# Nanobody contacts on a SpaA pilin-related protein

The nanobody covered several strands of a SpaA isopeptide-forming pilin-related protein from Prolixibacteraceae, along with nearby loops, a surface mixing nonpolar and charged side chains. All structures and binding effects here were computed, and none has been tested experimentally.

Target: MKRFNLIAVLTLVLSIWSCTDEEYVKPAPQLQIAVISKYLTPIDGANVTLYNTENDLLMKTDPISTLQTDQAGQALFENLEEQRYFFYVEKDGLDNTSDVAATKNAIETGQRFEVVVKIATPIEY

Starting nanobody: QVQLQESGGGLVQAGGSLRLSCAASERTVTTLAAGWFRQGPGKEREFAAAIFVGSGDKYYADSVKGRFTISRDNDKNTVYLQMNSLKPDDTAVYYCAAYLSRTDLVTGNVRVPLYWGQGTQVTVSS

Structure prediction before any mutation:
Amino acid sequence: MKRFNLIAVLTLVLSIWSCTDEEYVKPAPQLQIAVISKYLTPIDGANVTLYNTENDLLMKTDPISTLQTDQAGQALFENLEEQRYFFYVEKDGLDNTSDVAATKNAIETGQRFEVVVKIATPIEY
Amino acid sequence: QVQLQESGGGLVQAGGSLRLSCAASERTVTTLAAGWFRQGPGKEREFAAAIFVGSGDKYYADSVKGRFTISRDNDKNTVYLQMNSLKPDDTAVYYCAAYLSRTDLVTGNVRVPLYWGQGTQVTVSS
């Protein structure tokens, strides 16, 4: 007795497909970085490099990736892991050594953290 | 939908003080950096002060340094400009500006924009 199996299989597949299509899938963590001057002006073309740990940032080892900020002074990192991120930002001899260089907390799946980073004259660590 | 609203402007005699406030219209945003700009009669808008929440750093234009103090209330997400020893040359429309964070999930072309208030008039009489 196999005749109703095709209709039942199609109904089940459509039901599974419909439930999957309705389910909200949280995207991987994202980090938006806005790079600005001390006068709140956006910095176009700044290099933003992510690192997994504070030590990797300090040593400049094993970078995750580098993006340049756009005309609005911003870069978006997508498809990240659930963790804290550390970042170095620089342009034209200015950097973020006098400002924030890490997310405060781990970014969770479904979240986008937004961070504003000021660049200025570098300082020693 | 997010808007900044300034308050605390008005008429004051030279040597007096005013405190300006700037608040975001929605409680679901967090201030990342903010500042005050001003535009005097017949002049271009100029920077007055900025505060960076992450580092705690503050910057002032030379013309207001030592007289104006920018600050922020963490609990109310409000930015203030304390203006002391006011001079007639401080007469201007004062604008709040801020980079605000939204923790909503957003894909694609989203930016962290610089938001502006509508301005509040400060008039300093001789």

Numbering runs sequentially along each chain, without an antibody scheme. Initially, binder F37, A50, F52 and Y99 surrounded target L40, binder D57 and Y59 met target K118, and CDR3 reached target R112 and E114.

## Mutant 1

L to A at position 32 (CDR1) and S to E at position 101 (CDR3) were expected to enhance affinity. A32 kept target V116 but gave up V115. E101 traded a hydrogen bond to target E114 for one to the V116 backbone and lay against E114 through V116. Binder R102 and T103 also gained contacts along that strand, suggesting a better-seated loop. This became the current lead.

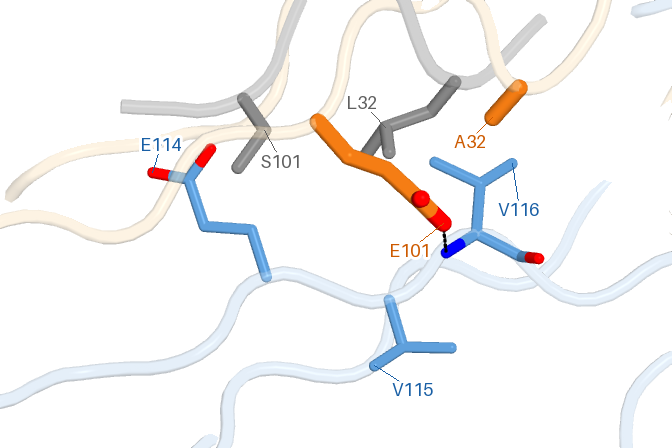
S to E at 101 and L to A at 32 beside target E114, V115 and V116, with old side chains gray, new ones orange and target residues blue. These views use one predicted model apiece and draw its polar contacts as dashes; the text goes by what most predictions agree on, which may be fewer bonds.

## Mutant 2

L to W at position 100 and D to Y at position 104, both in CDR3, left predicted affinity about level. W100 only grazed the target. Y104 replaced a like-charge approach to target E114 with a hydrogen bond and packing, yet this apparent relief brought no net benefit. The lead stayed.

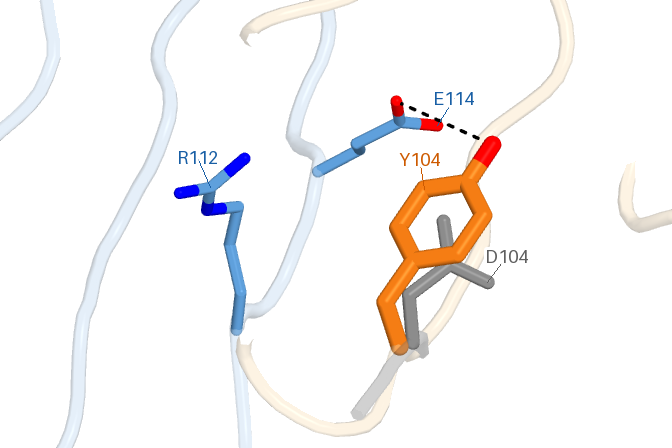
D to Y at 104, with target R112 and E114.

## Mutant 3

D to W at position 57 and Y to I at position 59, both in CDR2, gave a predicted loss. W57 still touched target K118 but formed no salt bridge, while I59 lost the hydrogen bond to it and lay against target K38 and Y39. Depriving that lysine of both polar partners probably explained the result.

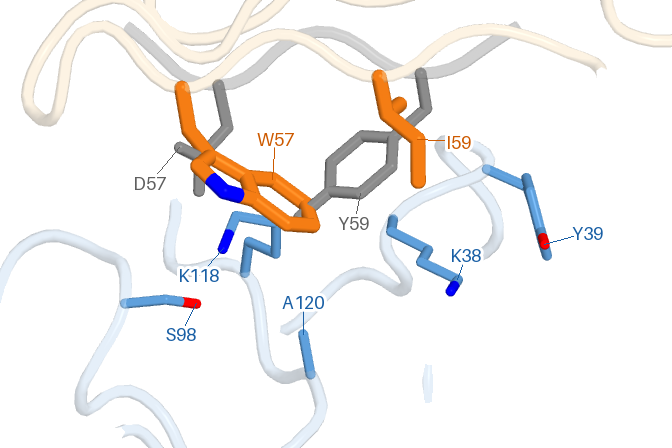
Y to I at 59 and D to W at 57, with target K38, Y39 and K118.

## Mutant 4

V to R at position 106 and P to K at position 113, both in CDR3, were predicted to stabilize the complex. Neither new residue held a steady contact, although V106 had made several. Instead the pose shifted: binder E101 left target E114 and V115 for a salt bridge with K104, and binder T107 and N109 formed hydrogen bonds with target Q111 and R112, respectively. The benefit seemed indirect and could not be assigned to either mutation. This became the current lead.

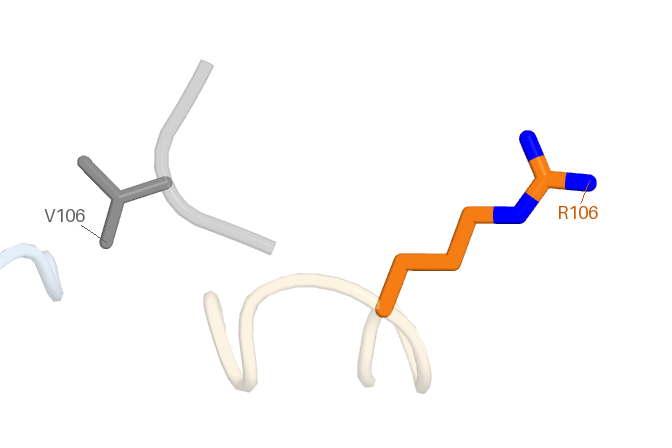
V to R at 106, with the old binder laid onto the new pose and no target residue near enough to draw.

## Mutant 5

With A to N at position 50 (CDR2) and T to I at position 107 (CDR3), the modelled interface deteriorated. N50 added a hydrogen bond to the target K38 backbone, and I107 nestled against target P27, Q30 and G110 through R112. However, the pose moved, and the hydrogen bonds from binder N109 and V110 to target R112 disappeared, as did the E101 salt bridge. These losses apparently outweighed the added packing.

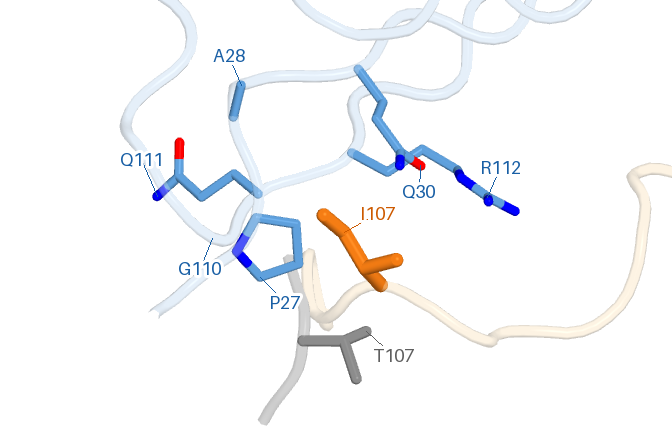
T to I at 107 near target P27, Q30, Q111 and R112, with the old binder laid onto the new pose.

## Mutant 6

A to M at position 50 and Y to R at position 99 (CDR3) were strongly disfavored by the calculation, which found no reliable binding arrangement. Both original residues had touched target L40, and Y99 also covered target I36 and V116. Crowding or a charge on this nonpolar patch could have been responsible.

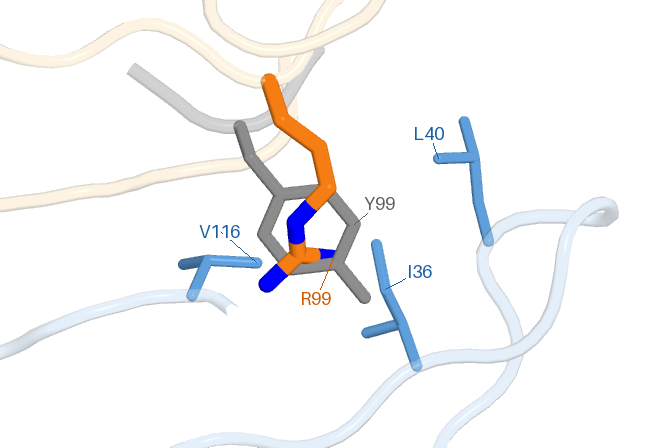
Y to R at 99, with target I36, L40 and V116.

## Mutant 7

A to G at position 50 and R to S at position 111 (CDR3) made little predicted difference, and the lead was kept. G50 lost contact with target L40. S111 gave up a salt bridge to target E114 but also removed a positive charge near target R112, so those effects may have cancelled.

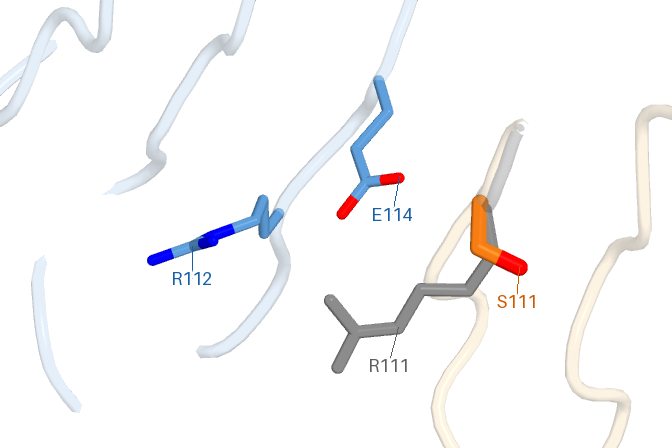
R to S at 111, with target R112 and E114.

## Mutant 8

G to D at position 35 (CDR1) and Y to H at position 99 were expected to reduce affinity sharply. No trustworthy pose emerged. G35 had just skimmed target L40, so aspartate may have brought charge against that leucine, while histidine offered a smaller, more polar ring than tyrosine.

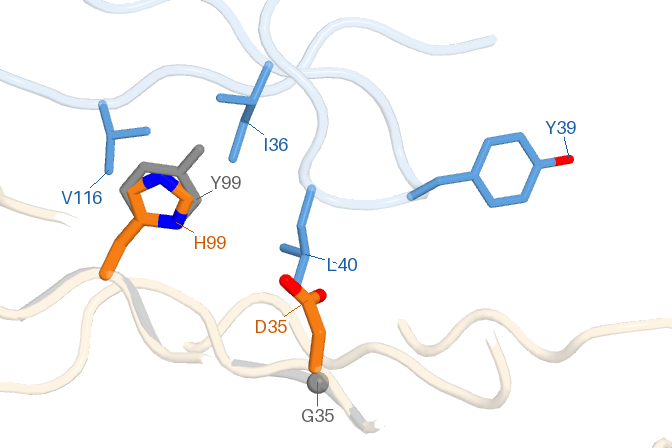
Y to H at 99 and G to D at 35 near target I36, Y39, L40 and V116, laid onto the earlier design's pose.

## Mutant 9

A to L at position 32 and E to S at position 101, restoring the starting residues, left the modelled interface about as good. L32 rested more fully on target V116, while S101 lost the salt bridge to target K104. Either these changes balanced or the first mutant's pair mattered little after the pose shift. The lead retained A32 and E101.

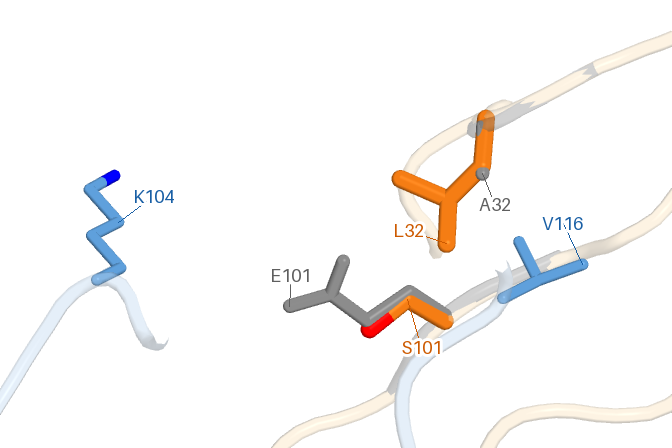
A to L at 32 and E to S at 101, with target K104 and V116.

## Mutant 10

The calculation was indifferent to T to I at position 31 (CDR1) with G to R at position 54 (CDR2). Position 31 stayed off the interface, and R54 reached target V100 without evident benefit. Neither was carried forward.

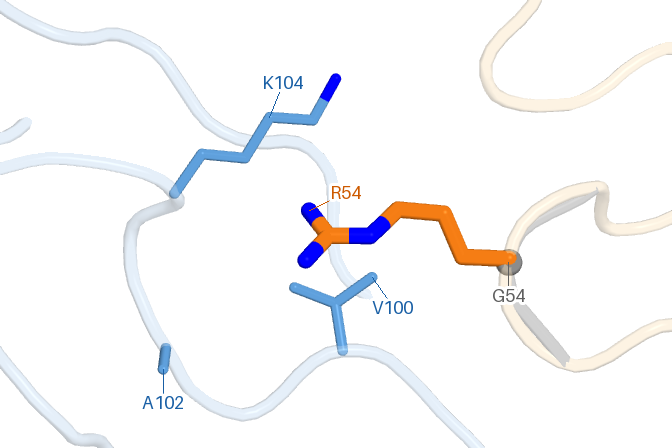
G to R at 54, with target V100, A102 and K104.

## Mutant 11

Y to G at position 99 and R to F at position 111 produced a large predicted loss. Glycine abandoned target I36, L40 and V116, including the hydrogen bond to the L40 backbone. F111 touched target E114 without a salt bridge. Since S111 had been tolerated without that bridge, the missing tyrosine was the likelier cause.

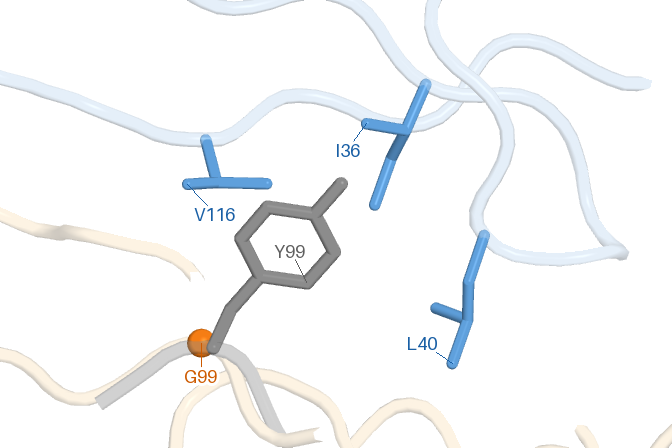
Y to G at 99, with target I36, L40 and V116.

## Mutant 12

N to Q at position 109 and V to Y at position 112, both in CDR3, were predicted to destabilize the complex severely. Q109 lost the hydrogen bond to the target R112 backbone. Y112 left target V116, and its backbone bonded to Q74 instead of E114. Binder T107 and V110 lost hydrogen bonds too, suggesting that larger side chains disrupted the pairing between loop and strand.

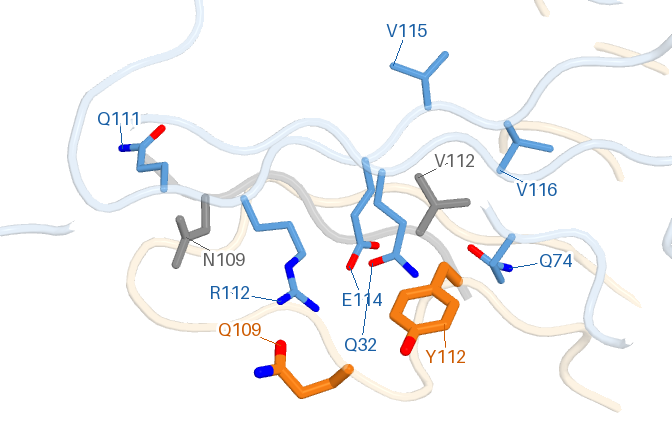
V to Y at 112 and N to Q at 109, with target Q74, R112, E114 and V116.

## Mutant 13

A steep predicted loss followed E to D at position 101 and G to T at position 108 (CDR3). Neither new residue kept a steady contact, and binder T107, N109 and V110 lost their hydrogen bonds to target Q111 and R112. Because the salt bridge at 101 had already seemed dispensable, the loop may have needed glycine's flexibility at 108.

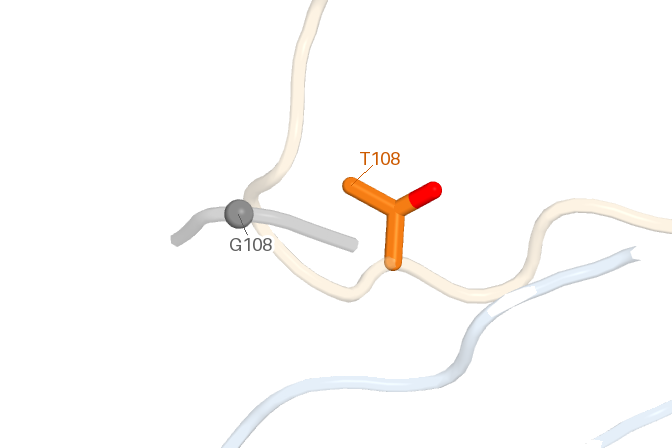
G to T at 108, with the old binder laid onto the new pose and no target residue within drawing range.

## Mutant 14

With Y to S at position 99 and N to Y at position 109, the modelled interface deteriorated greatly. S99 merely brushed target V116, and Y109 lost the hydrogen bond to target R112. The pose shifted, and binder T107 and V110 lost their bonds to target Q111 and R112. Either mutation could have dominated.

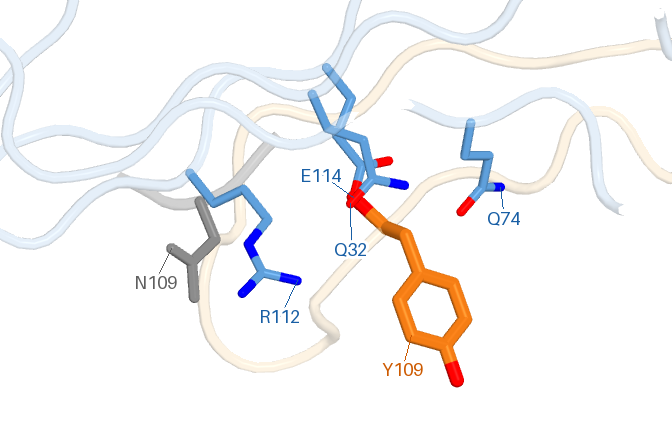
N to Y at 109 near target Q32, Q74, R112 and E114, with the old binder laid onto the new pose.

## Mutant 15

A to Y at position 33 (CDR1) and N to I at position 109 were heavily disfavored by the calculation. Y33 gained packing against target I36 and hydrogen bonds to target D99 and V116, but binder Y99 lost its packing with target L40, perhaps through crowding. I109 lacked asparagine's hydrogen bond to target R112, and binder V110 lost its own.

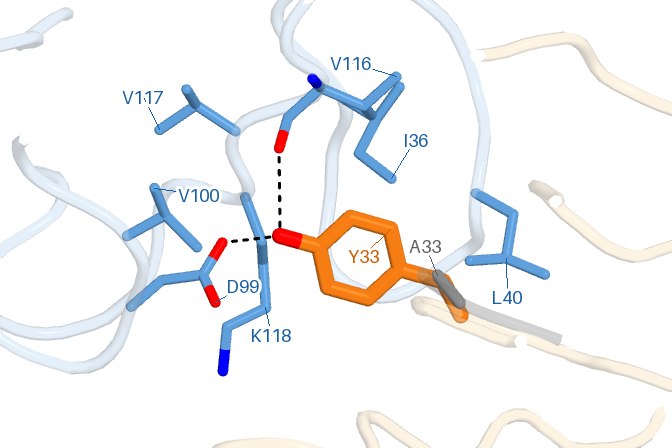
A to Y at 33, with target I36, L40, D99 and V116.

## Mutant 16

Y to W at position 59 and Y to R at position 99 were expected to reduce affinity greatly. W59 kept target K38 but lost K118. R99 preserved the hydrogen bond to the target L40 backbone yet packed only against I36, suggesting that this bond could not replace the ring's coverage. Binder E101 and R111 also lost their salt bridges.

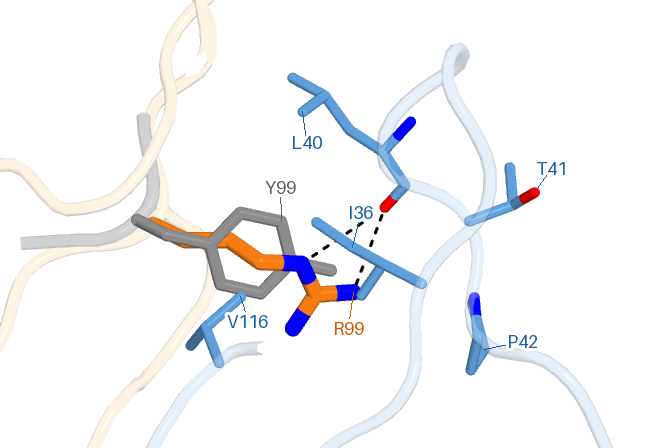
Y to R at 99, with target I36, L40 and V116.

## Mutant 17

A to T at position 34 (CDR1) and F to E at position 52 (CDR2) brought a major predicted loss. Position 34 remained in slight contact with target L40. E52 gained a salt bridge to target K118 but surrendered I36, K38 and L40 and sat near negatively charged target D99, probably a poor exchange.

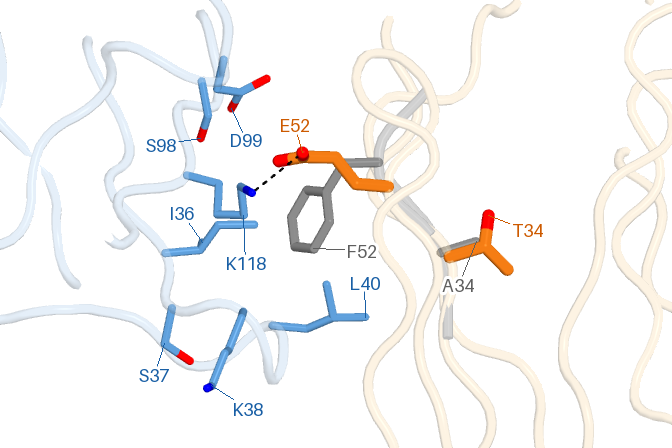
F to E at 52 and A to T at 34, with target I36, K38, L40, D99 and K118.

## Mutant 18

F to L at position 52 and V to L at position 112 were predicted to destabilize the complex markedly, with no dependable pose. F52 had spanned target I36, K38, L40 and K118, while V112 had fitted against target E114 and V116. Both replacements were nonpolar, so shape probably mattered at one or both sites.

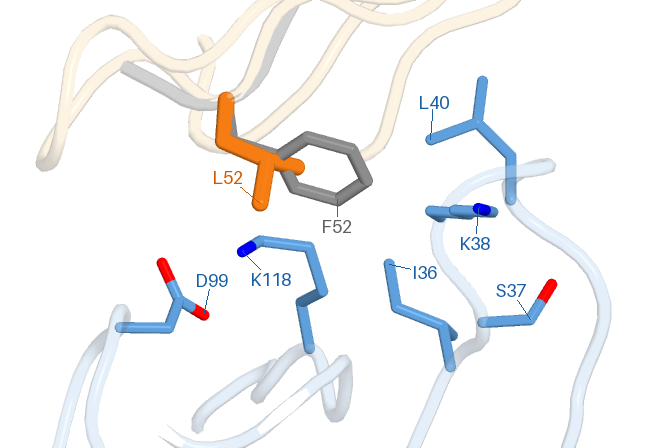
F to L at 52 near target I36, K38, L40 and K118, laid onto the earlier design's pose.

## The final design

Mutant 4 was the best overall, with a confidently modelled interface and a large predicted gain over the start. It carried L to A at position 32, S to E at 101, V to R at 106 and P to K at 113.

Final nanobody: QVQLQESGGGLVQAGGSLRLSCAASERTVTTAAAGWFRQGPGKEREFAAAIFVGSGDKYYADSVKGRFTISRDNDKNTVYLQMNSLKPDDTAVYYCAAYLERTDLRTGNVRVKLYWGQGTQVTVSS

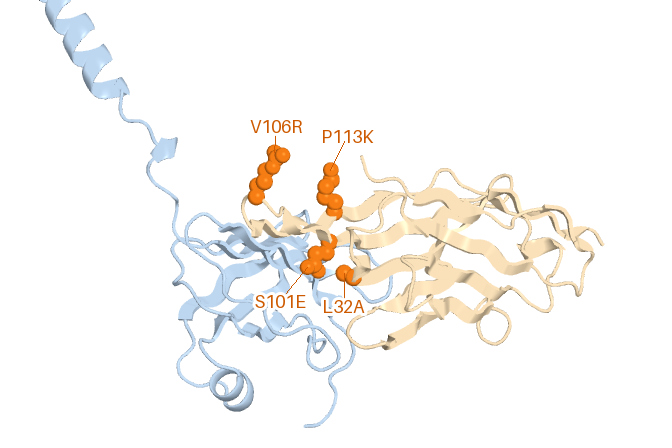
The final complex, with the target pale blue, the binder pale orange and side chains differing from the start as orange spheres.

## What this target wants

The predictions favored aromatic cover over target I36, L40 and V116, supplied by binder F52 and Y99, with framework F37 and F47 against target L40 and Y39. Every mutant replacing F52 or Y99 fared far worse, though each carried a second mutation. Target K118 appeared to want polar partners, here an acid at binder position 57 and a tyrosine at 59.

The calculations also favored CDR3 hydrogen bonding along target Q111 through E114. That argued for keeping binder T107 and V110, flexible G108, a short amide at 109 and compact V112. R106 and K113 helped as a pair, apparently indirectly, while the salt bridges from binder 101 and 111 looked optional.

The changes to avoid, by these predictions, were charge or extra bulk beside target L40, loss of either aromatic at 52 and 99, and new contacts gained at the expense of the loop's hydrogen bonds to the strand.